Nanobody variants against an Acetatifactor helix-turn-helix domain protein

Target, a helix-turn-helix domain protein from Acetatifactor (possibly one domain of it): MLSEYRYQSIDPLETGWRLAQLIRQKGYSVKDIQKLLQLSCPQPVYRWIKGQILPSVNHLYNLAGILDVPMGELLVPASETACIIAFERECSRRKRLYAYYLHWRKKAA

Starting nanobody (VHH): EVQLVESGGGVVQPGGSLRLSCAASGFTFEPYFMYWYRQAAGIERELIASISRYGGTDYVDSVKGRFTISRDNSENTMYLQMNSLRAEDTGLYYCAAERYLHNGGLISYWGQGTLVTVSS

Predicted structure:
């Protein structure tokens, strides 16, 4: 029996923005997060917030504990429109995967 | 020529409502994270509401449930619906837009502010 699964990528800018809001909301500084994650410098935290990179799985797990939210709430999926817009030329494969995604979503409705 | 222009401020009684607007000229909102700040007399400017490019929102506790931020990218306009206004909401309200560049740099724009006065 095959399950109907929709592939989703993570938007690093939205995810970094969400992380920054949660850090502020909980009253932490970037330095606080650096210390709690035992990082040697604050640059990885700034890079996450700016959406230049995503945290590693280990860092995501510990960020969820520090911020007291489910790990999935730290992650923001890319929108369908953003995926389509991102790469016309590179992405005939990605266009095909998106067409399968829309097909599966319609069947699930 | 790049501007953010706030409007909709005014005088209102406690318990009343106002809707603030922030319109862009010279750029489009779509790639920007947007914010409302306020500044009461003698106090530092404080962030009160924010909205992501995808419409995710965040609020400070003092306005949660009373204020609603929204955006209309097709009209390059952001809104702040303010309900159940209190005297402590009096202040100058600013909009701001931020975008991170690939190199980690920041582009930011600020409006000039619109005054909200809540008094009986």
């Amino acid at each position: 029996m095959l399950s109907e699964y929709r592939y989703q990528s993570i938007d690093p800018l939205e995810t970094g923005w969400r992380l920054a809001q949660l850090i502020r909301q909980k009253g932490y500084s970037v330095k606080d997060i650096q210390k709690l994650l035992q990082l040697s410098c604050p640059q990885p935290v700034y890079r996450w917030i700016k959406g230049q990179i995503l945290p590693s799985v280990n860092h995501l797990y510990n960020l969820a504990g520090i911020l007291d939210v489910p790990m999935g709430e730290l992650l923001v999926p890319a929108s369908e429109t953003a995926c389509i817009i991102a790469f016309e030329r590179e992405c005939s494969r990605r266009k095909r995967l998106y067409a399968y995604y829309l097909h599966w979503r319609k069947k699930a409705a | 020529e790049v501007q953010l222009v706030e409007s909709g401020g005014g005088v209102v009684q406690p318990g009343g409502s106002l809707r603030l607007s922030c319109a862009a000229s010279g750029f489009t909102f779509e790639p920007y994270f947007m914010y409302w700040y306020r500044q009461a007399a003698g106090i530092e400017r404080e962030l009160i509401a924010s909205i992501s490019r995808y419409g995710g929102t965040d609020y400070v506790d003092s306005v949660k449930g009373r204020f609603t931020i929204s955006r209309d990218n097709s009209e390059n306009t952001m809104y702040l619906q303010m309900n159940s206004l209190r005297a402590e909401d009096t202040g100058l309200y600013y909009c701001a837009a931020e975008r991170y560049l690939h190199n980690g740099g920041l582009i930011s724009y600020w409006g000039q502010g619109t005054l909200v006065t809540v008094s009986s």

The site comprised a target helix bearing Leu13, Glu14, Trp17, Gln21, Arg24 and Gln25, together with nearby Asp11, a patch around Lys50 and Gln52, and the loop from Val76 to Ser79. The starting nanobody met the helix through CDR1 and CDR2, while CDR3 reached target Lys50. Numbering is sequential along each chain and follows no antibody scheme.

All structures and binding effects here were predicted by computation, and none is an experimental finding. Each candidate was made from the reference, the best design up to that point, and ranked against it.

1. With S52N/G104H in the starting design, predicted binding was severely compromised. Binder Ser52 had hydrogen-bonded to target Glu14 and rested against Trp17, while Gly104 in CDR3 only grazed target Lys50 and Gln52. The candidate could not be placed reliably on the target. Both edits added bulk, so crowding was plausible at either position.

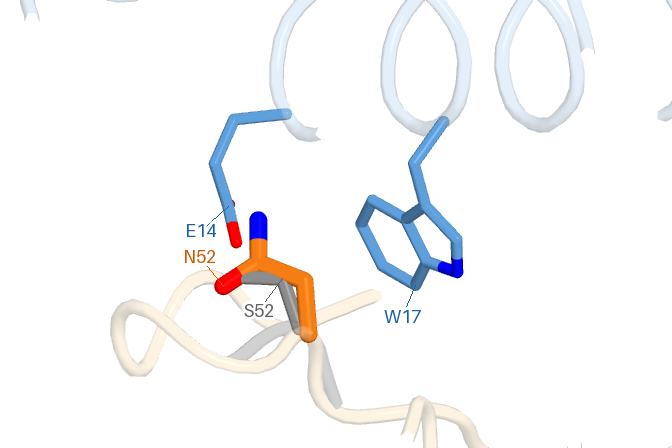
S52N overlaid on the reference pose, with the old side chain gray, the new one orange, and target Glu14 and Trp17 blue. These views use one predicted model apiece and draw its polar contacts as dashes; some don't hold up in repeat predictions, and the text doesn't count them.

2. Y35M/N103Y appeared strongly unfavorable to modelled binding. Tyr35 in CDR1 had hydrogen-bonded to target Trp17, and Asn103 in CDR3 had made only slight contact with target Gln52. No dependable complex emerged. Methionine lacks the tyrosine hydroxyl, which suggested one cause, but its effect could not be separated from that of the new ring at 103.

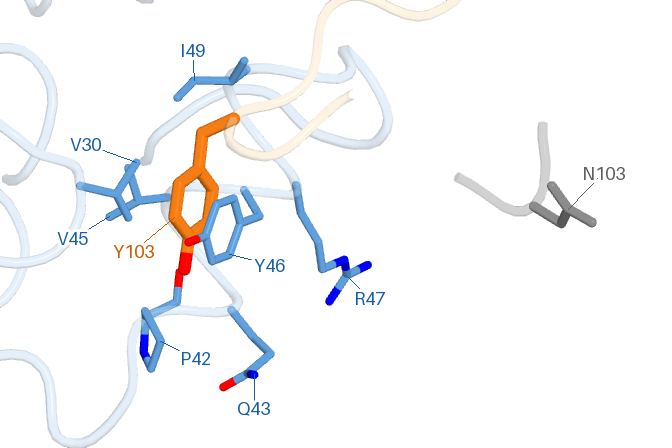
N103Y overlaid on the reference pose, with target residues including Pro42, Gln43, Tyr46 and Arg47.

3. Relative to the reference, Y35H made the predicted interaction much weaker. The binding geometry became uncertain with this edit alone. Histidine can form hydrogen bonds, but it is shorter than tyrosine and probably could not reach target Trp17 as binder Tyr35 had.

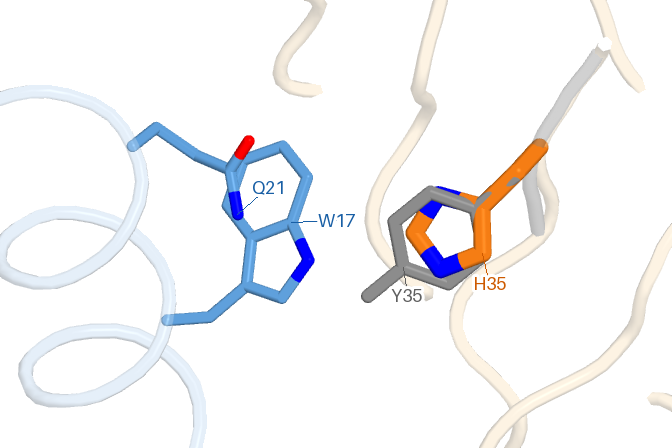
Y35H overlaid on the reference pose, beside target Trp17 and Gln21.

4. Computed affinity for G104S showed a steep decline from the reference. Binder Gly104 had scarcely met target Lys50 and Gln52, so its contacts did not explain why the candidate lacked a settled position. Glycine can adopt backbone angles that other residues disfavor, and CDR3 may have needed that freedom.

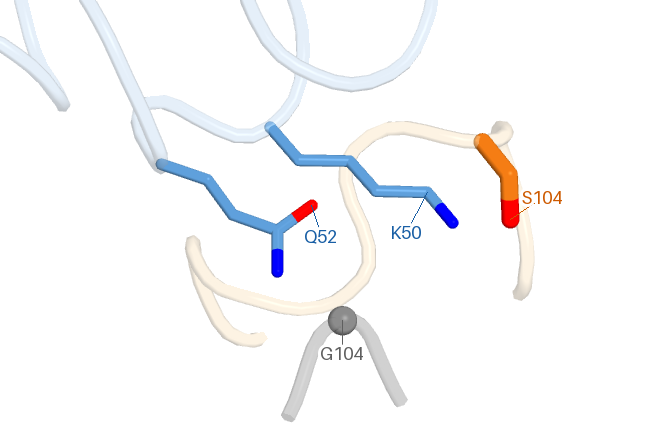
G104S superimposed on the reference pose, near target Lys50 and Gln52.

5. With Y54W, binding was expected to be badly compromised. Tyr54 in CDR2 had lain against target Asp11, Glu14 and Val76, hydrogen-bonding to Asp11 and, through its own backbone, to Glu14. The variant gave no trustworthy arrangement. Tryptophan kept the aromatic character, so the missing hydroxyl or the wider ring was the likely problem.

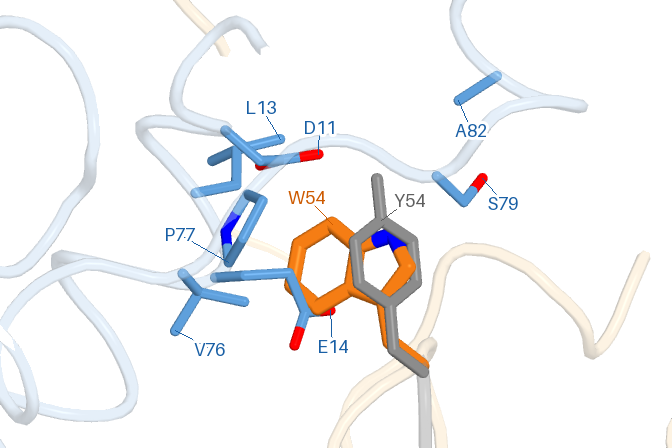
Y54W overlaid on the reference pose, among target residues including Asp11, Glu14, Val76 and Ser79.

6. S52L, placed in the reference, seemed highly unfavorable to predicted binding. The small binder serine had sat against target Trp17 while hydrogen-bonding to Glu14, and with leucine no reliable complex was obtained. Leucine's side chain cannot make that bond and may not have fitted, a reading consistent with the asparagine in candidate 1.

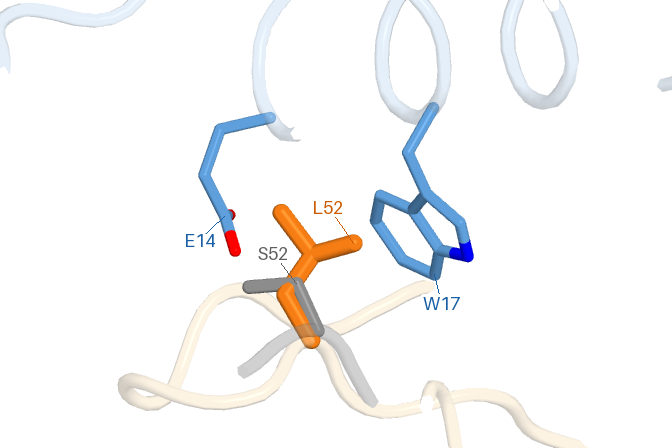
S52L superimposed on the reference pose, with target Glu14 and Trp17.

7. G56L made the modelled interaction stronger than that of the reference. Gly56 in CDR2 had only brushed target Trp17, whereas Leu56 settled against target Val76. Burying nonpolar surface against valine was a plausible source of the gain, although the nanobody also shifted on the target. This candidate became the reference.

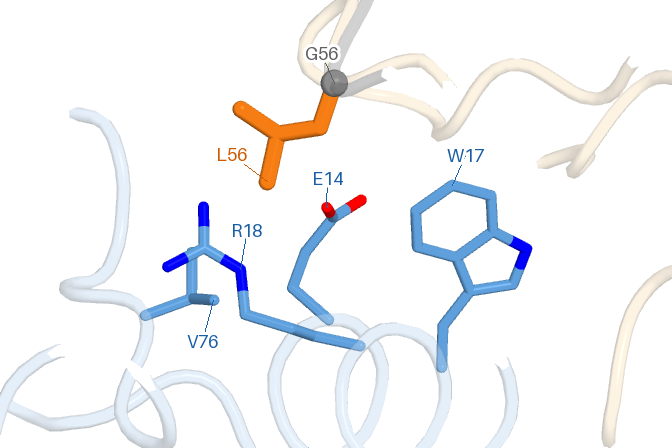
G56L with target Glu14, Trp17, Arg18 and Val76.

8. Predicted affinity for R53H fell far below the new reference. Arg53 in CDR2 had formed salt bridges with target Asp11 and Glu14, leaned on Leu13 and Glu14, and bonded to Glu14 through its backbone. The variant's placement was unresolved. Histidine, shorter and mostly uncharged at neutral pH, was presumably unable to engage both acids.

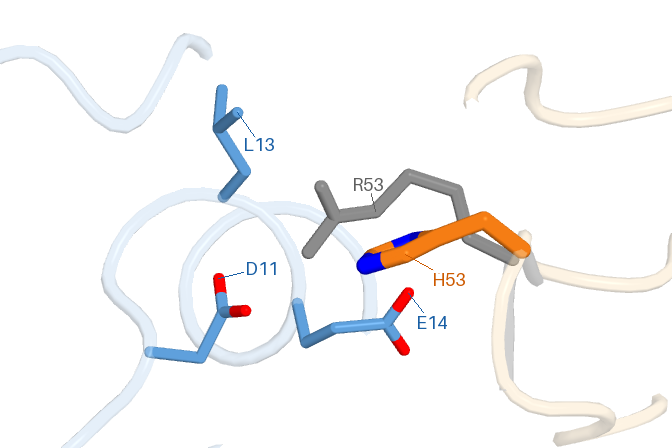
R53H overlaid on the reference pose, beside target Asp11, Leu13 and Glu14.

9. With L56N, computed binding was greatly compromised. Binder Leu56 had contacted target Val76, and the asparagine variant had no well-defined binding mode. Since glycine had supported a complex here, losing the leucine contact seemed an incomplete explanation. A polar amide may have been costly to bury beside that nonpolar surface.

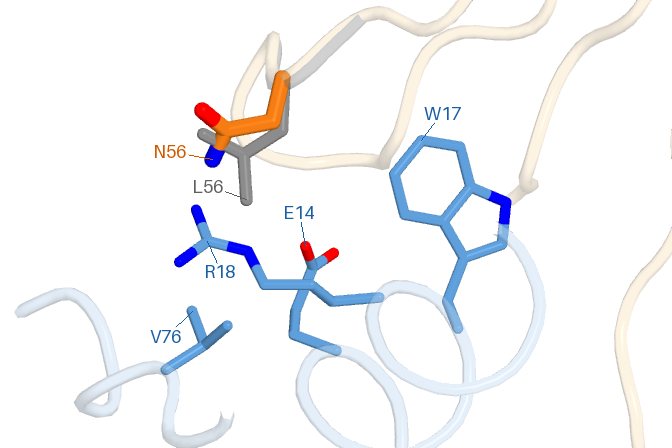
L56N overlaid on the reference pose, with target Glu14, Trp17, Arg18 and Val76.

10. P31S appeared favorable to predicted binding. Neither proline nor serine at this CDR1 position kept a consistent contact with the target, so the contacts did not explain the gain. Removing proline's backbone constraint may have helped the loop indirectly. The reference now carried P31S/G56L.

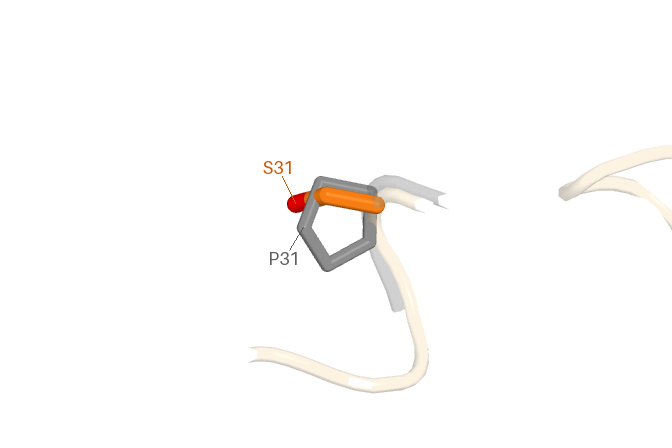
P31S, with no target residue near enough to be drawn.

11. Relative to the reference, D58A/G105E strengthened the predicted interaction. Asp58 in CDR2 had touched target Gln21 and Gln25, with a salt bridge to Arg24 and a hydrogen bond to Gln25. Ala58 kept only the Gln21 contact, while binder Leu56 gained contact with target Trp17. Position 105 in CDR3 had no stable target partner before or after. The lost polar bonds may have done little to repay the cost of stripping water from aspartate, but neither edit could be credited alone. Both were carried forward.

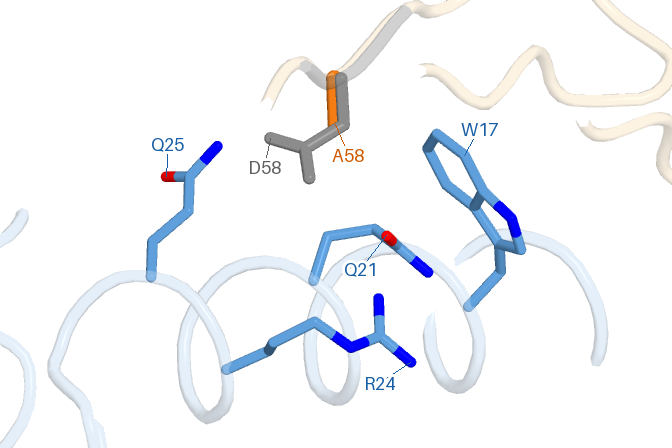
D58A with target Trp17, Gln21, Arg24 and Gln25.

12. Modelled affinity for R53G/Y54R declined sharply from the reference. Binder Gly53 retained just the backbone bond to target Glu14, losing arginine's salt bridges and packing. Binder Arg54 formed a salt bridge with target Asp11 and a hydrogen bond to the Pro77 backbone, but lacked the contacts Tyr54 had by then made with target Val76 and Ala78. Binder Leu56 also lost target Trp17. Moving the positive charge one position along apparently could not offset these losses.

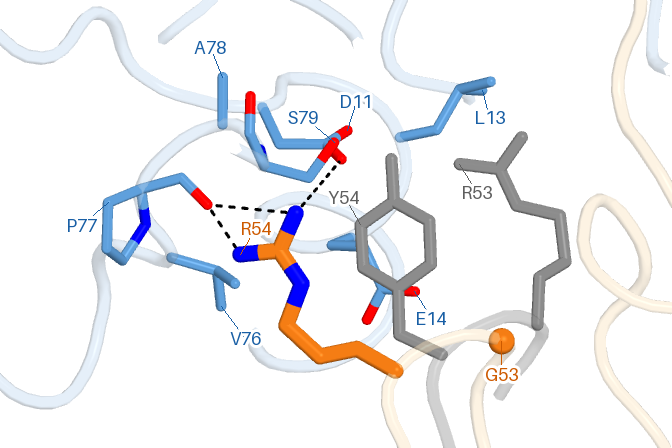
R53G/Y54R with target Asp11, Leu13, Glu14 and the loop from Val76 to Ser79.

13. With S52R/Y59H, binding was predicted to suffer heavily. Binder Ser52 had still engaged target Glu14 and Trp17, while Tyr59, also in CDR2, had only skimmed target Gln25. No credible placement resulted. Arginine might complement Glu14 in charge, but its bulk probably did not suit the space, in line with the other replacements at 52. A contribution from Y59H remained possible.

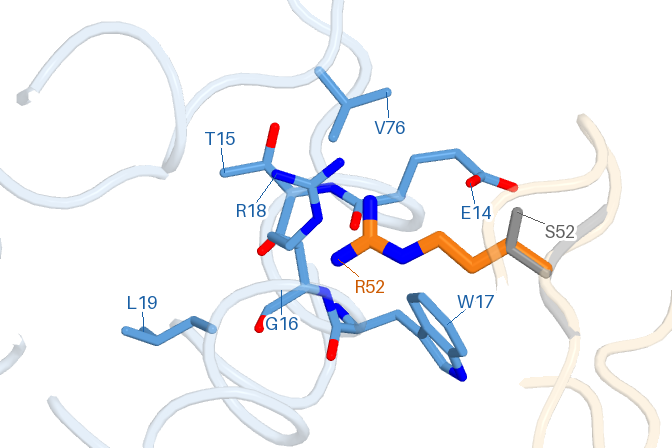
S52R superimposed on the reference pose, among target residues including Glu14, Trp17, Arg18 and Val76.

14. R53N seemed very unfavorable to computed binding. It removed the binder's salt bridges to target Asp11 and Glu14 and left the complex ill-defined. As with histidine, hydrogen-bonding capacity did not appear to substitute for arginine's length and positive charge.

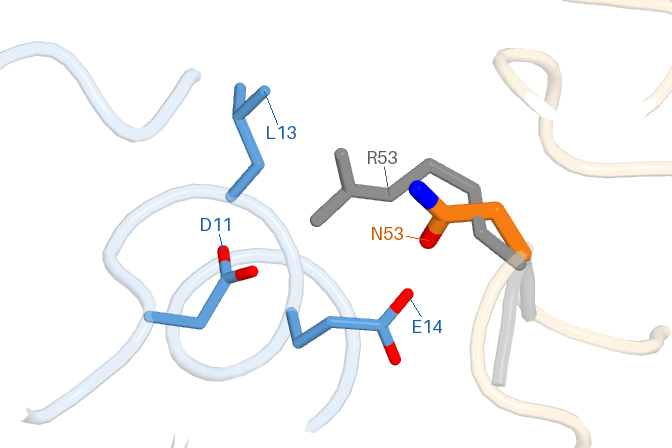
R53N overlaid on the reference pose, near target Asp11, Leu13 and Glu14.

15. N103S made the predicted interaction neither appreciably stronger nor weaker. In this reference, binder Asn103 hydrogen-bonded to target Gln52 through its backbone, and Ser103 did the same. A main-chain bond probably had little need for a particular small polar side chain. The edit was not carried forward.

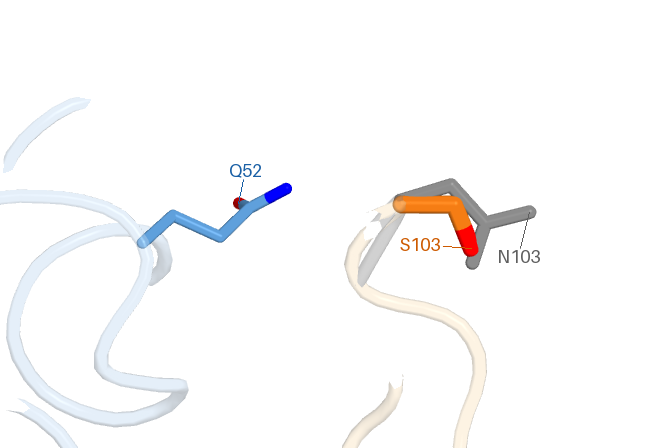
N103S beside target Gln52.

16. Expected affinity for T57W/Y100Q dropped far below the reference. At binder position 57 in CDR2, tryptophan made no more than threonine's glancing contact with target Trp17. In CDR3, Gln100 kept tyrosine's contact with target Lys50, added a hydrogen bond to that residue's backbone and reached Leu13. Binder Leu56, however, lost its packing against target Trp17. That loss, the bulk at 57 or the missing ring at 100 may have outweighed the new contacts.

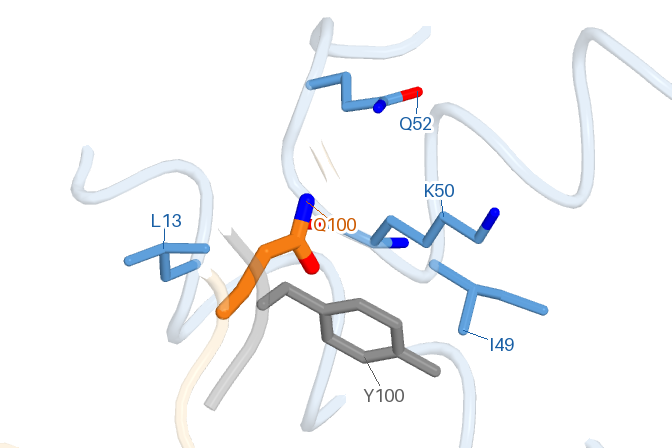
Y100Q with target Leu13, Ile49, Lys50 and Gln52.

17. With Y54W/G104L, modelled binding was severely impaired. Binder Tyr54 had spanned target Asp11, Glu14, Val76, Ala78 and Ser79, while binder Gly104 lay at the fringe of target Lys50 and Gln52. The candidate could not be positioned with confidence. Y54W and a smaller substitution at 104 had each been damaging alone, so either edit might have sufficed.

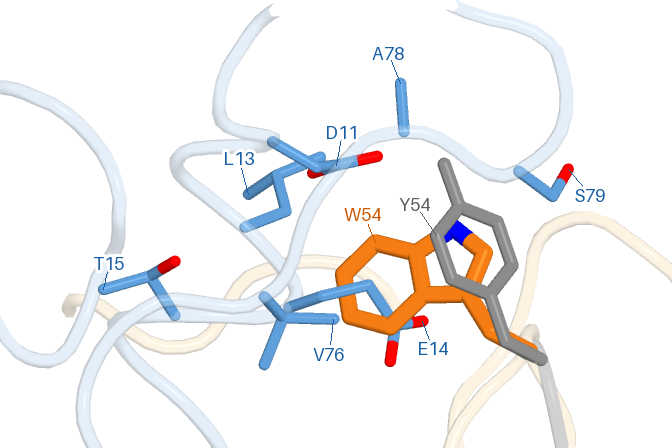
Y54W overlaid on the reference pose, with target residues including Asp11, Glu14, Val76, Ala78 and Ser79.

18. F33R, placed in the reference, appeared strongly unfavorable to predicted binding. Phe33 in CDR1 had covered target Leu13, Glu14 and Trp17, and the variant yielded no reliable geometry. Despite the nearby glutamate, a flexible charged side chain was probably a poor replacement for a flat nonpolar ring against leucine and tryptophan.

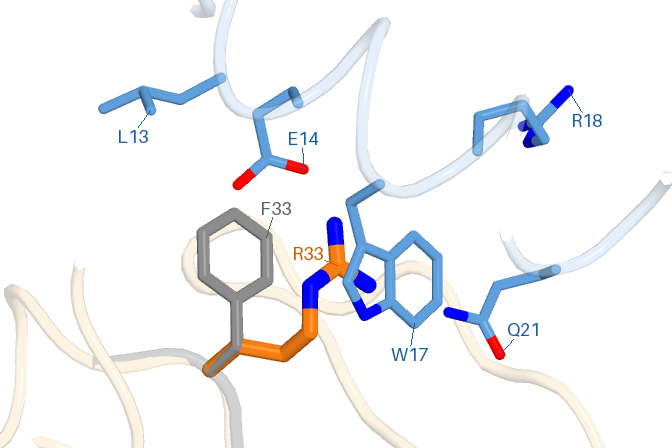
F33R superimposed on the reference pose, with target Leu13, Glu14, Trp17, Arg18 and Gln21.

The best design in the series was candidate 11, which carried P31S/G56L/D58A/G105E and ranked far above the start in predicted binding.

Final nanobody: EVQLVESGGGVVQPGGSLRLSCAASGFTFESYFMYWYRQAAGIERELIASISRYGLTAYVDSVKGRFTISRDNSENTMYLQMNSLRAEDTGLYYCAAERYLHNGELISYWGQGTLVTVSS

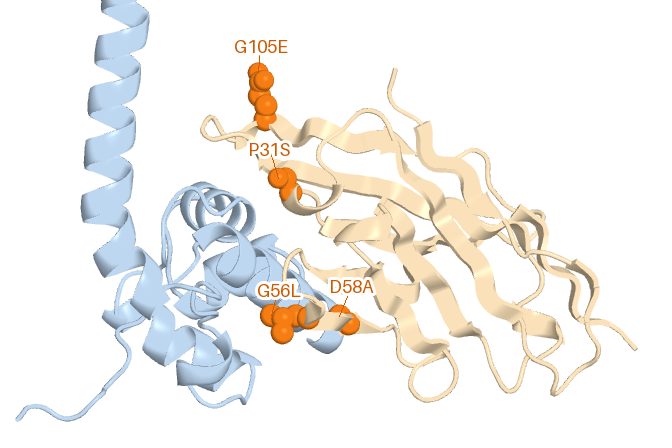
The final complex, with the target pale blue, the binder pale orange, and side chains that differ from the start shown as orange spheres.

The predictions favored a binder that matched the target's acidic Asp11 and Glu14 while covering the nonpolar surface of Leu13, Trp17 and Val76. CDR2 carried much of this interface, with a small hydroxyl side chain at Ser52, a long positive one at Arg53, a hydrogen-bonding ring at Tyr54 and a hydrophobic side chain at Leu56. In CDR1, the favored residues were Phe33 for packing and Tyr35 for its bond to target Trp17.

Around that core, binder Ser50 and Ala58 met target Gln21, framework Leu47 rested on target Arg24, and binder Tyr100 lay against target Lys50. The backbones of binder His102 and Asn103 bonded to target Gln52, and serine served about as well at 103. Binder Ser31 was preferred to proline without a steady contact, while Ala58 and Glu105 were supported only as a pair.

The predictions argued against enlarging binder Ser52 or Gly104, removing the charge and reach of Arg53, exchanging Tyr35 for histidine or Tyr54 for tryptophan, and putting polar or charged groups at 33 or 56. Extra polar contacts did not by themselves signal better predicted binding, and every favored candidate kept the core around target Glu14 and Trp17 intact.